Worked Example: Mutations in a Three-Faced Contact Between a Helical Minibinder and a PIN Domain

The target is a bacterial PIN domain-containing protein; PIN domains are typically nucleases that cut RNA. The binder is a minibinder of 77 residues.

Target sequence: MGTVRKVVIVFLDANILFSAALGGESFSLLWDLAQQGKIILLSSPYCMIEARRNIERKRPQALSNFEEKLSGVHSVVSRITMNFQSDLNDKDRPVFDDAIAAGVDVLLTGDVRHFGLLRKRSDLPLRVMSLRTFLLHE
Starting binder sequence: SLLSELKDYVENGDFDEKDRKILLDMIDFLEKEGASTTEEEISYAYILIYNAKEWIKDKDYKKLKKEAMKKIKELKQ

Predicted structure:
């Protein structure tokens, strides 16, 4: 008789989506976890547009792989407004606000510096971490 | 829809041709995502504004932002 474990809901920022399109073993593992139903991958139209634009400009050969990876990521309703909370810069606020509104457990980011002060706050409903940190504690 | 109105504005407006292409590509993506409610349409207009800032010239960005905010206000009445 098996025990049903809670599925971890993971929000991917634009840098993670971009890096996933380039490939690599860590990203293959992340998507395998989602395919096995152990995690749910979410992102927002804000992050998806940013990632697609960067792929088209910097790595156009990865576009087909990007579309394939994106098919495994659920798009969440954006709650972006002109009224931001927190001391995040203008680019990071929409990412954080969308992740909060989606009720995710983890915000994965390719540059944890951008969320540095938020990573240490224990009063937040989600954890901000790198892919490496996430996979080490999965 | 709000996105279709903004698309028309970008197609017919005085935008740099490179910026026009960037904006139309973004709008096409958002149209494929789809919007079921007025709140979703407004959110997509904000997404367009925020993503455009880093990719297009400032004068085109300001023009887009002004028109988008005007249309958002009209929807909120």
């Amino acid at each position: 008789m098996g025990t049903v474990r809670k599925v971890v809901i993971v929000f991917l920022d634009a840098n993670i989506l971009f890096s996933a399109a380039l490939g690599g073993e860590s990203f293959s593992l992340l998507w395998d976890l989602a395919q096995q139903g152990k995690i749910i991958l979410l992102s927002s139209p804000y992050c998806m547009i940013e990632a697609r634009r960067n792929i088209e400009r910097k790595r156009p050969q990865a576009l087909s792989n990007f579309e394939e990876k994106l098919s495994g990521v659920h798009s969440v309703v954006s709650r972006i407004t002109m009224n931001f909370q927190s001391d995040l810069n203008d680019k990071d606020r929409p990412v954080f606000d969308d992740a909060i509104a989606a009720g995710v457990d983890v915000l994965l980011t390719g540059d944890v510096r951008h969320f540095g002060l938020l990573r240490k706050r224990s009063d937040l409903p989600l954890r901000v971490m790198s892919l490496r940190t996430f996979l080490l504690h999965e | 829809s709000l996105l279709s109105e903004l698309k028309d504005y970008v197609e017919n407006g005085d935008f740099d041709e490179k910026d026009r292409k960037i904006l139309l590509d973004m709008i096409d993506f958002l149209e494929k995502e789809g919007a079921s409610t007025t709140e979703e349409e407004i959110s997509y207009a904000y997404i367009l504004i925020y993503n455009a800032k880093e990719w297009i010239k400032d004068k085109d960005y300001k023009k887009l932002k002004k028109e988008a905010m005007k249309k958002i206000k009209e929807l909120k009445q």

The site on the target combines helical residues with neighbouring loops. Pro45, Tyr46, Met48 and Ile49 offer nonpolar and aromatic surface, Arg52, Arg53 and Arg57 bring positive charge, and Glu50 and Glu56 bring negative charge. The loops add Ser75, Val77, Ser78, Ile80, Thr81 and Lys91. The binder faces this site mainly with its second and third helices. Every structure and every effect on binding described here was computed by a structure prediction model, and none was measured. Each design was compared with the incumbent, the best design up to that point.

1. In terms of binding the target, Ile47Val presumably made the binder superior to the starting design, by a plain margin, and it became the incumbent. Position 47 lies on helix 3. The starting design had no reliably predicted placement, so its contacts cannot be compared. In the new model, Val47 rested against the target's Tyr46 and Ile49. Valine is slightly smaller than isoleucine and equally nonpolar, which may have suited this surface.

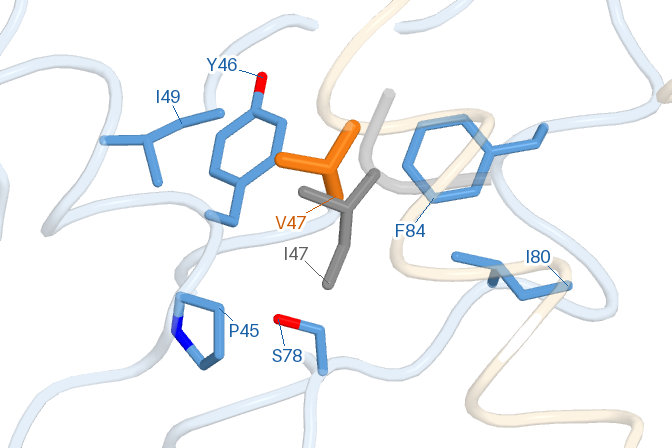
Close-up of Ile47Val near target residues Pro45, Tyr46 and Ile49, with the old side chain in gray, the new one in orange and the target in blue. Only one of the repeated predictions is pictured each time, with dashes for its possible hydrogen bonds; the discussion ignores those that don't recur across predictions.

2. Carrying Glu33Asp/Tyr44His, the binder was predicted to attach to the target much less firmly, and the incumbent stayed. Glu33, on helix 2, had touched the target's Pro45 and hydrogen-bonded to Ser75; Tyr44, on helix 3, had also lain against Pro45. The model no longer placed the binder dependably. Aspartate's shorter reach and the loss of tyrosine's ring may both have mattered, but the pair cannot be separated.

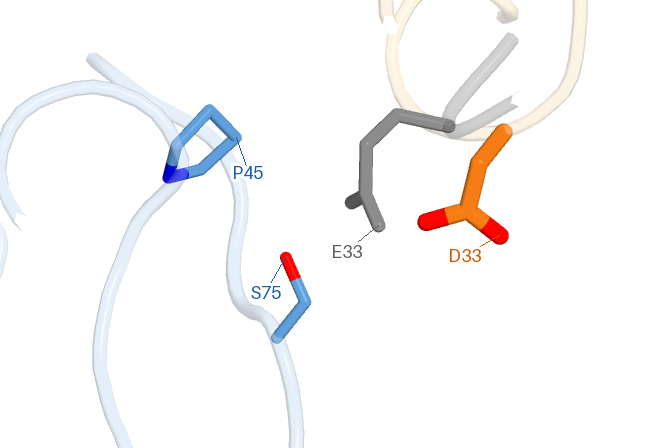
Close-up of Glu33Asp, laid onto the earlier pose, near target residues Pro45 and Ser75.

3. When Leu30Glu was made, binding of this binder to the target was probably compromised, and severely; the mutation was dropped. Leu30, on helix 2, had been in contact with the target's Ile49, and the variant had no trustworthy placement. This mutation was tested alone, so the predicted loss belongs to it. A likely reason is that a charged side chain is poorly suited to a nonpolar neighbour.

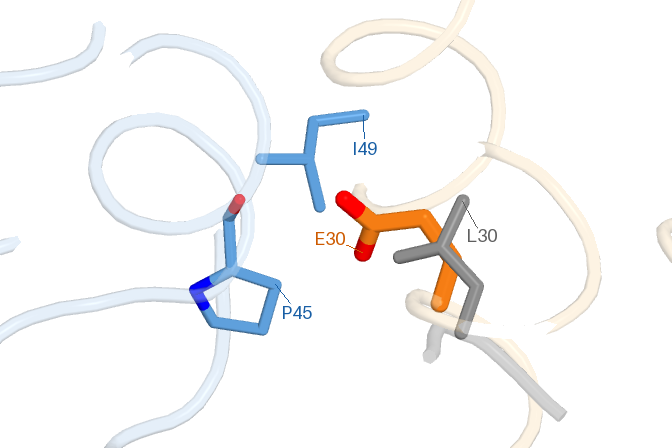
Close-up of Leu30Glu, laid onto the earlier pose, near target residues Pro45 and Ile49.

4. Note on Ile22Val/Ser43Asp: predicted binding went down sharply, and the incumbent was kept. On helix 2, Ile22 had touched the target's Arg53 and Glu56. On helix 3, the side chain of Ser43 had hydrogen-bonded to the backbone of Ser78 and met Ile80. Neither set of contacts could be confirmed afterwards. Aspartate's charge beside Ile80 is one plausible cause, though Ile22Val may have contributed.

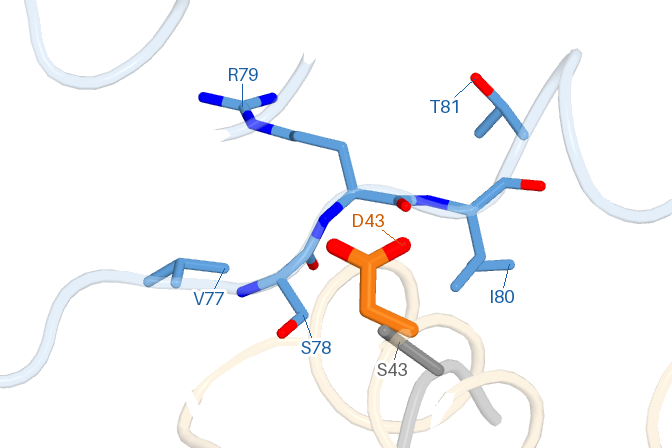
Close-up of Ser43Asp, laid onto the earlier pose, near target residues Ser78 and Ile80.

5. Introduced into this binder, Glu40Phe/Tyr50Glu was predicted to be a large setback for binding, so neither mutation was carried forward. Both positions are on helix 3. Glu40 had lain along the target's Val77, and Tyr50 against Tyr46. The variant's placement was unreliable. Replacing Tyr50 removed an aromatic ring next to another aromatic residue, which may explain part of the loss; the share due to Glu40Phe is unknown.

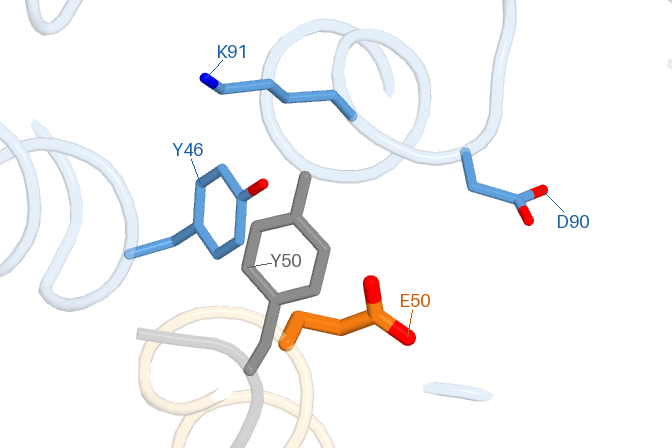
Close-up of Tyr50Glu near target residues Tyr46, Asp90 and Lys91.

6. Given Val47Met/Ile72Phe, the binder would likely bind the target far worse, and the incumbent remained. Val47 had touched the target's Tyr46 and Ile49, while Ile72, on helix 4, had met Ile80. Both replacements are nonpolar, so polarity is not the issue. Their larger size may be, but the model gave no dependable interface in which to check this.

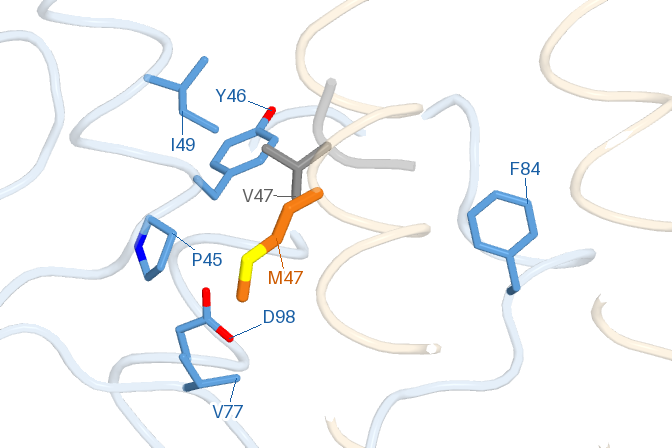
Close-up of Val47Met near target residues Pro45, Tyr46 and Ile49.

7. In terms of binding the target, Glu39Arg/Ser43Gly presumably made the binder far inferior to the incumbent, which was retained. Glu39, at the start of helix 3, had made only marginal contact with the target's Thr81. Ser43 had held its hydrogen bond to the backbone of Ser78 and its contact with Ile80. Glycine has no side chain with which to keep either, a probable contributor to the loss.

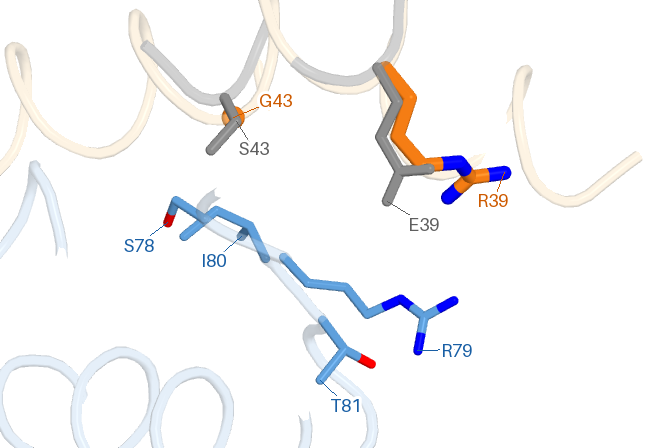
Close-up of Ser43Gly and Glu39Arg near target residues Ser78, Ile80 and Thr81.

8. Carrying Glu39Asn/Tyr50Lys, the binder was predicted to attach to the target much less firmly, and the design was set aside. Glu39 had again offered only slight contact with Thr81, whereas Tyr50 had lain against the target's Tyr46. No dependable placement survived. Lysine, like the glutamate tried earlier at position 50, lacks an aromatic ring, so losing the ring may matter more than the sign of the new charge.

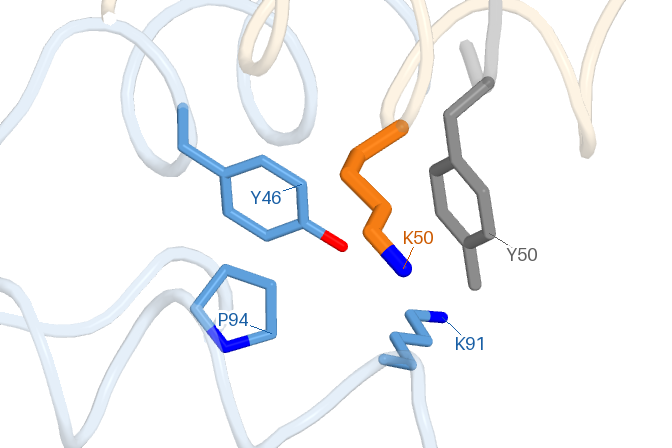
Close-up of Tyr50Lys near target residues Tyr46, Lys91 and Pro94.

9. When Ser43Thr/Tyr44Trp was made, binding of this binder to the target was probably compromised, again severely, and the incumbent stood. Ser43 had bonded to the backbone of Ser78 and touched Ile80; Tyr44 had rested on the target's Pro45. These were conservative changes: threonine keeps the hydroxyl and tryptophan stays aromatic. Both are larger, which hints at limited room, but the contacts do not settle the matter.

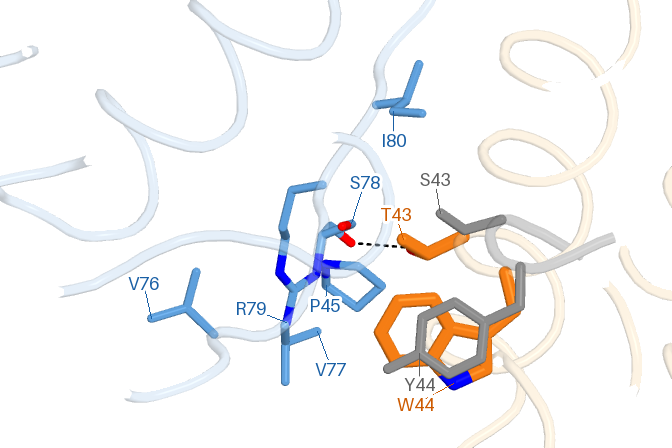
Close-up of Ser43Thr and Tyr44Trp near target residues Pro45, Ser78 and Ile80.

10. Note on Ser43Phe/Asn51Glu: predicted binding went down by a large margin, and neither mutation was kept. Besides the Ser43 contacts with Ser78 and Ile80, the incumbent had Asn51, on helix 3, touching the target's Ile49 and Glu50 and hydrogen-bonding to Arg53. Phenylalanine cannot replace serine's hydrogen bond, and this may have contributed. The effect of Asn51Glu cannot be isolated.

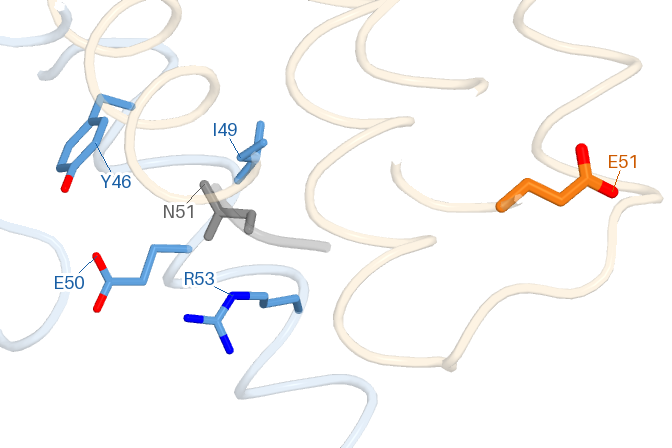
Close-up of Asn51Glu, laid onto the earlier pose, near target residues Ile49, Glu50 and Arg53.

11. Introduced into this binder, Asp25His/Ser43His was predicted to be a large setback for binding, and the incumbent was unchanged. Asp25, on helix 2, had sat close to the target's Glu56, a pairing of like charges. Removing that negative charge might have been expected to help, so the contacts there do not explain the result. At position 43, histidine's bulk in place of the small serine is a possible cause.

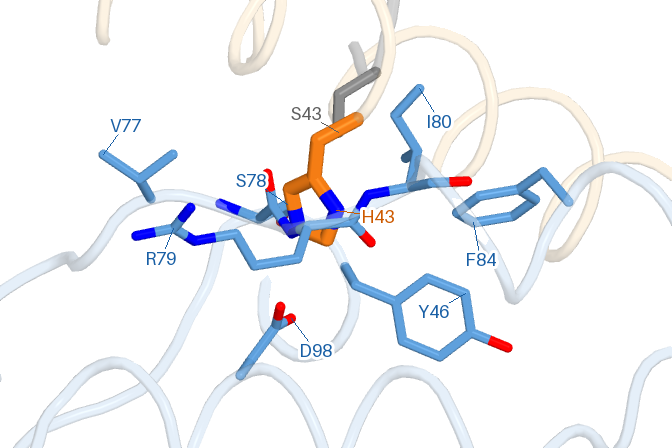
Close-up of Ser43His, laid onto the earlier pose, near target residues Ser78 and Ile80.

12. Given Trp55Asp/Lys76Asn, the binder would likely bind the target worse, though this time the interface remained visible; the incumbent was kept. On helix 3, Trp55 had covered the target's Arg53 and Arg57, and Asp55 formed salt bridges with both. Lys76, on helix 4, lost its marginal contact with Thr81, while Asn51 gained a hydrogen bond to the backbone of Glu50. The new salt bridges perhaps did not repay the loss of tryptophan's broad surface.

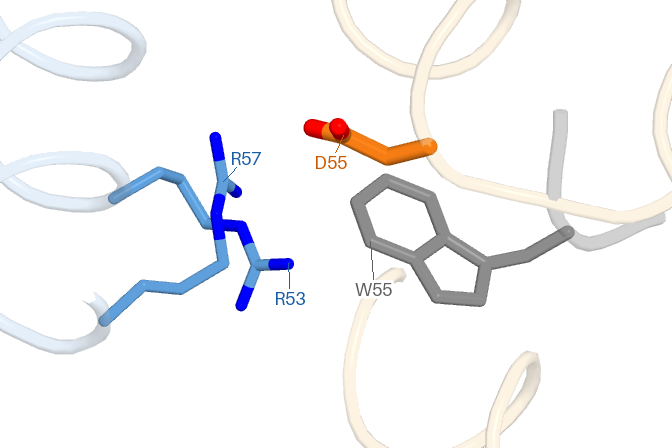
Close-up of Trp55Asp, with the old binder laid onto the new pose, near target residues Arg53 and Arg57.

13. In terms of binding the target, Glu33Leu/Asn51Ala presumably made the binder far superior to the incumbent, and it became the new one. Leu33 kept the contact with the target's Pro45 but gave up the hydrogen bond to Ser75. Ala51 exchanged its predecessor's contacts with Ile49, Glu50 and Arg53 for one with Tyr46. Elsewhere, Asp25 gained a salt bridge with Arg52, Trp55 a hydrogen bond to Glu50, and Phe29 moved from Pro45 to Leu70. Nonpolar side chains may suit this nonpolar surface better, but the credit is shared.

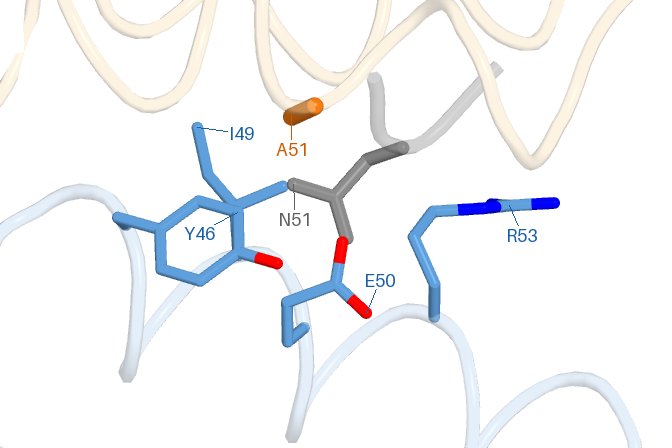
Close-up of Asn51Ala near target residues Tyr46, Ile49, Glu50 and Arg53.

14. Carrying Glu40Asp/Ser43Met, the binder was predicted to attach to the target much less firmly, and the incumbent held. Glu40 had lain along the target's Val77, and Ser43 had kept its hydrogen bond to the backbone of Ser78. Methionine has no hydroxyl to preserve that bond, a likely factor. Aspartate keeps the charge of Glu40 on a shorter side chain, and its part is unresolved.

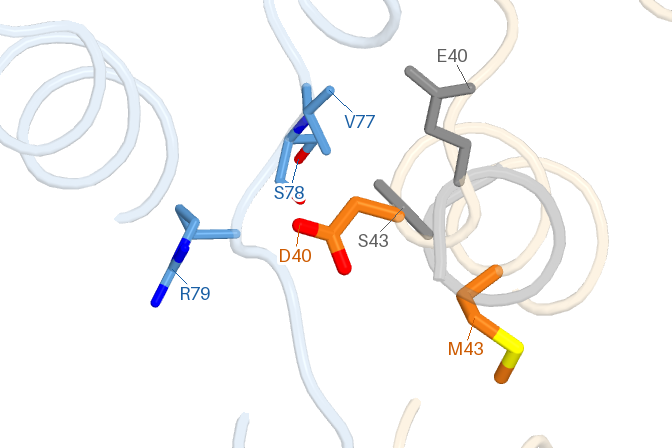
Close-up of Ser43Met and Glu40Asp, laid onto the earlier pose, near target residues Val77 and Ser78.

15. When Phe29Leu/Glu54Asp was made, binding of this binder to the target was probably improved, by a plain margin, and the design became the incumbent. On helix 2, Leu29 kept contact with the target's Met48 and Ile49 and exchanged Leu70 for Arg52. On helix 3, Asp54 kept the salt bridge with Lys91 but no longer crowded Glu50, whose like charge had been close to Glu54. That relief may have helped. Asp25 traded its salt bridge with Arg52 for a backbone hydrogen bond, Ala51 also reached Ile49, and Lys32 came near the like-charged Arg52.

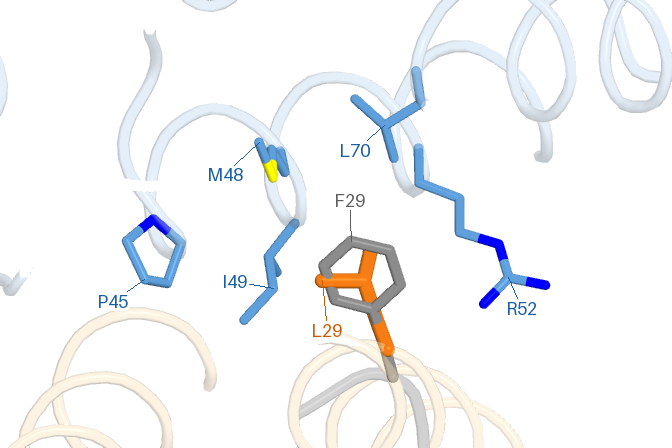
Close-up of Phe29Leu near target residues Met48, Ile49, Arg52 and Leu70.

16. Note on Leu30Phe/Val47Leu: predicted binding went down sharply, and the incumbent was retained. Leu30 had touched the target's Ile49, and Val47 had rested on Pro45 and Tyr46. Both new side chains are nonpolar but larger, so a shortage of space is a reasonable inference. Which of the two did the harm cannot be told.

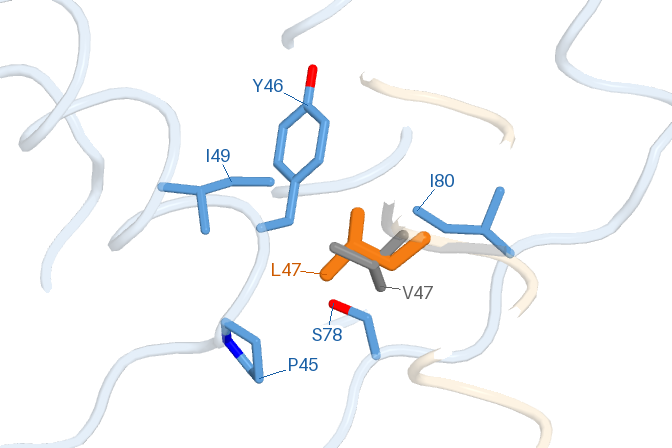
Close-up of Val47Leu near target residues Pro45, Tyr46 and Ile49.

The best design overall was therefore the one from paragraph 15, carrying Phe29Leu, Glu33Leu, Ile47Val, Asn51Ala and Glu54Asp. It was predicted to bind far better than the starting design, through a confidently modelled interface.

Final binder sequence: SLLSELKDYVENGDFDEKDRKILLDMIDLLEKLGASTTEEEISYAYVLIYAAKDWIKDKDYKKLKKEAMKKIKELKQ

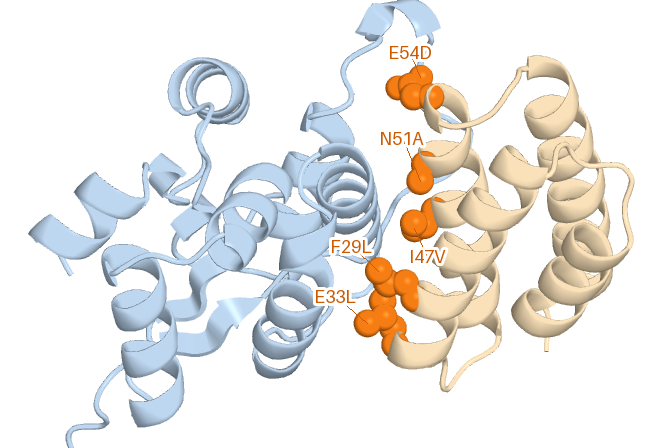
The whole final complex, with the target in pale blue, the binder in pale orange and the side chains that differ from the start as orange spheres.

What this target wants from a binder, as far as the predictions show, is a nonpolar core with well-placed polar contacts around it. On helix 2, they favor leucine at 29, 30 and 33, facing the target's Pro45, Met48 and Ile49. Glutamate at 30 failed on its own, while phenylalanine there failed only in company. On helix 3, they favor valine at 47 over isoleucine, and probably over methionine and leucine, and alanine at 51, although its benefit arrived together with Leu33.

Ser43 is best left alone: aspartate, glycine, threonine, phenylalanine, histidine and methionine all accompanied large predicted losses, though always beside a second mutation. A small side chain that can hydrogen-bond to the backbone of Ser78 fits that pattern. Tyrosine is likewise favored at 44, against Pro45, and at 50, where it meets Tyr46, Ile80, Lys91 and Pro94.

Around this core, the predictions favor aspartate at 54 for its salt bridge with Lys91, and tryptophan at 55 across Arg53 and Arg57. What to avoid is charge against Ile49, added bulk at tight positions, and the assumption that a new salt bridge will repay lost aromatic surface.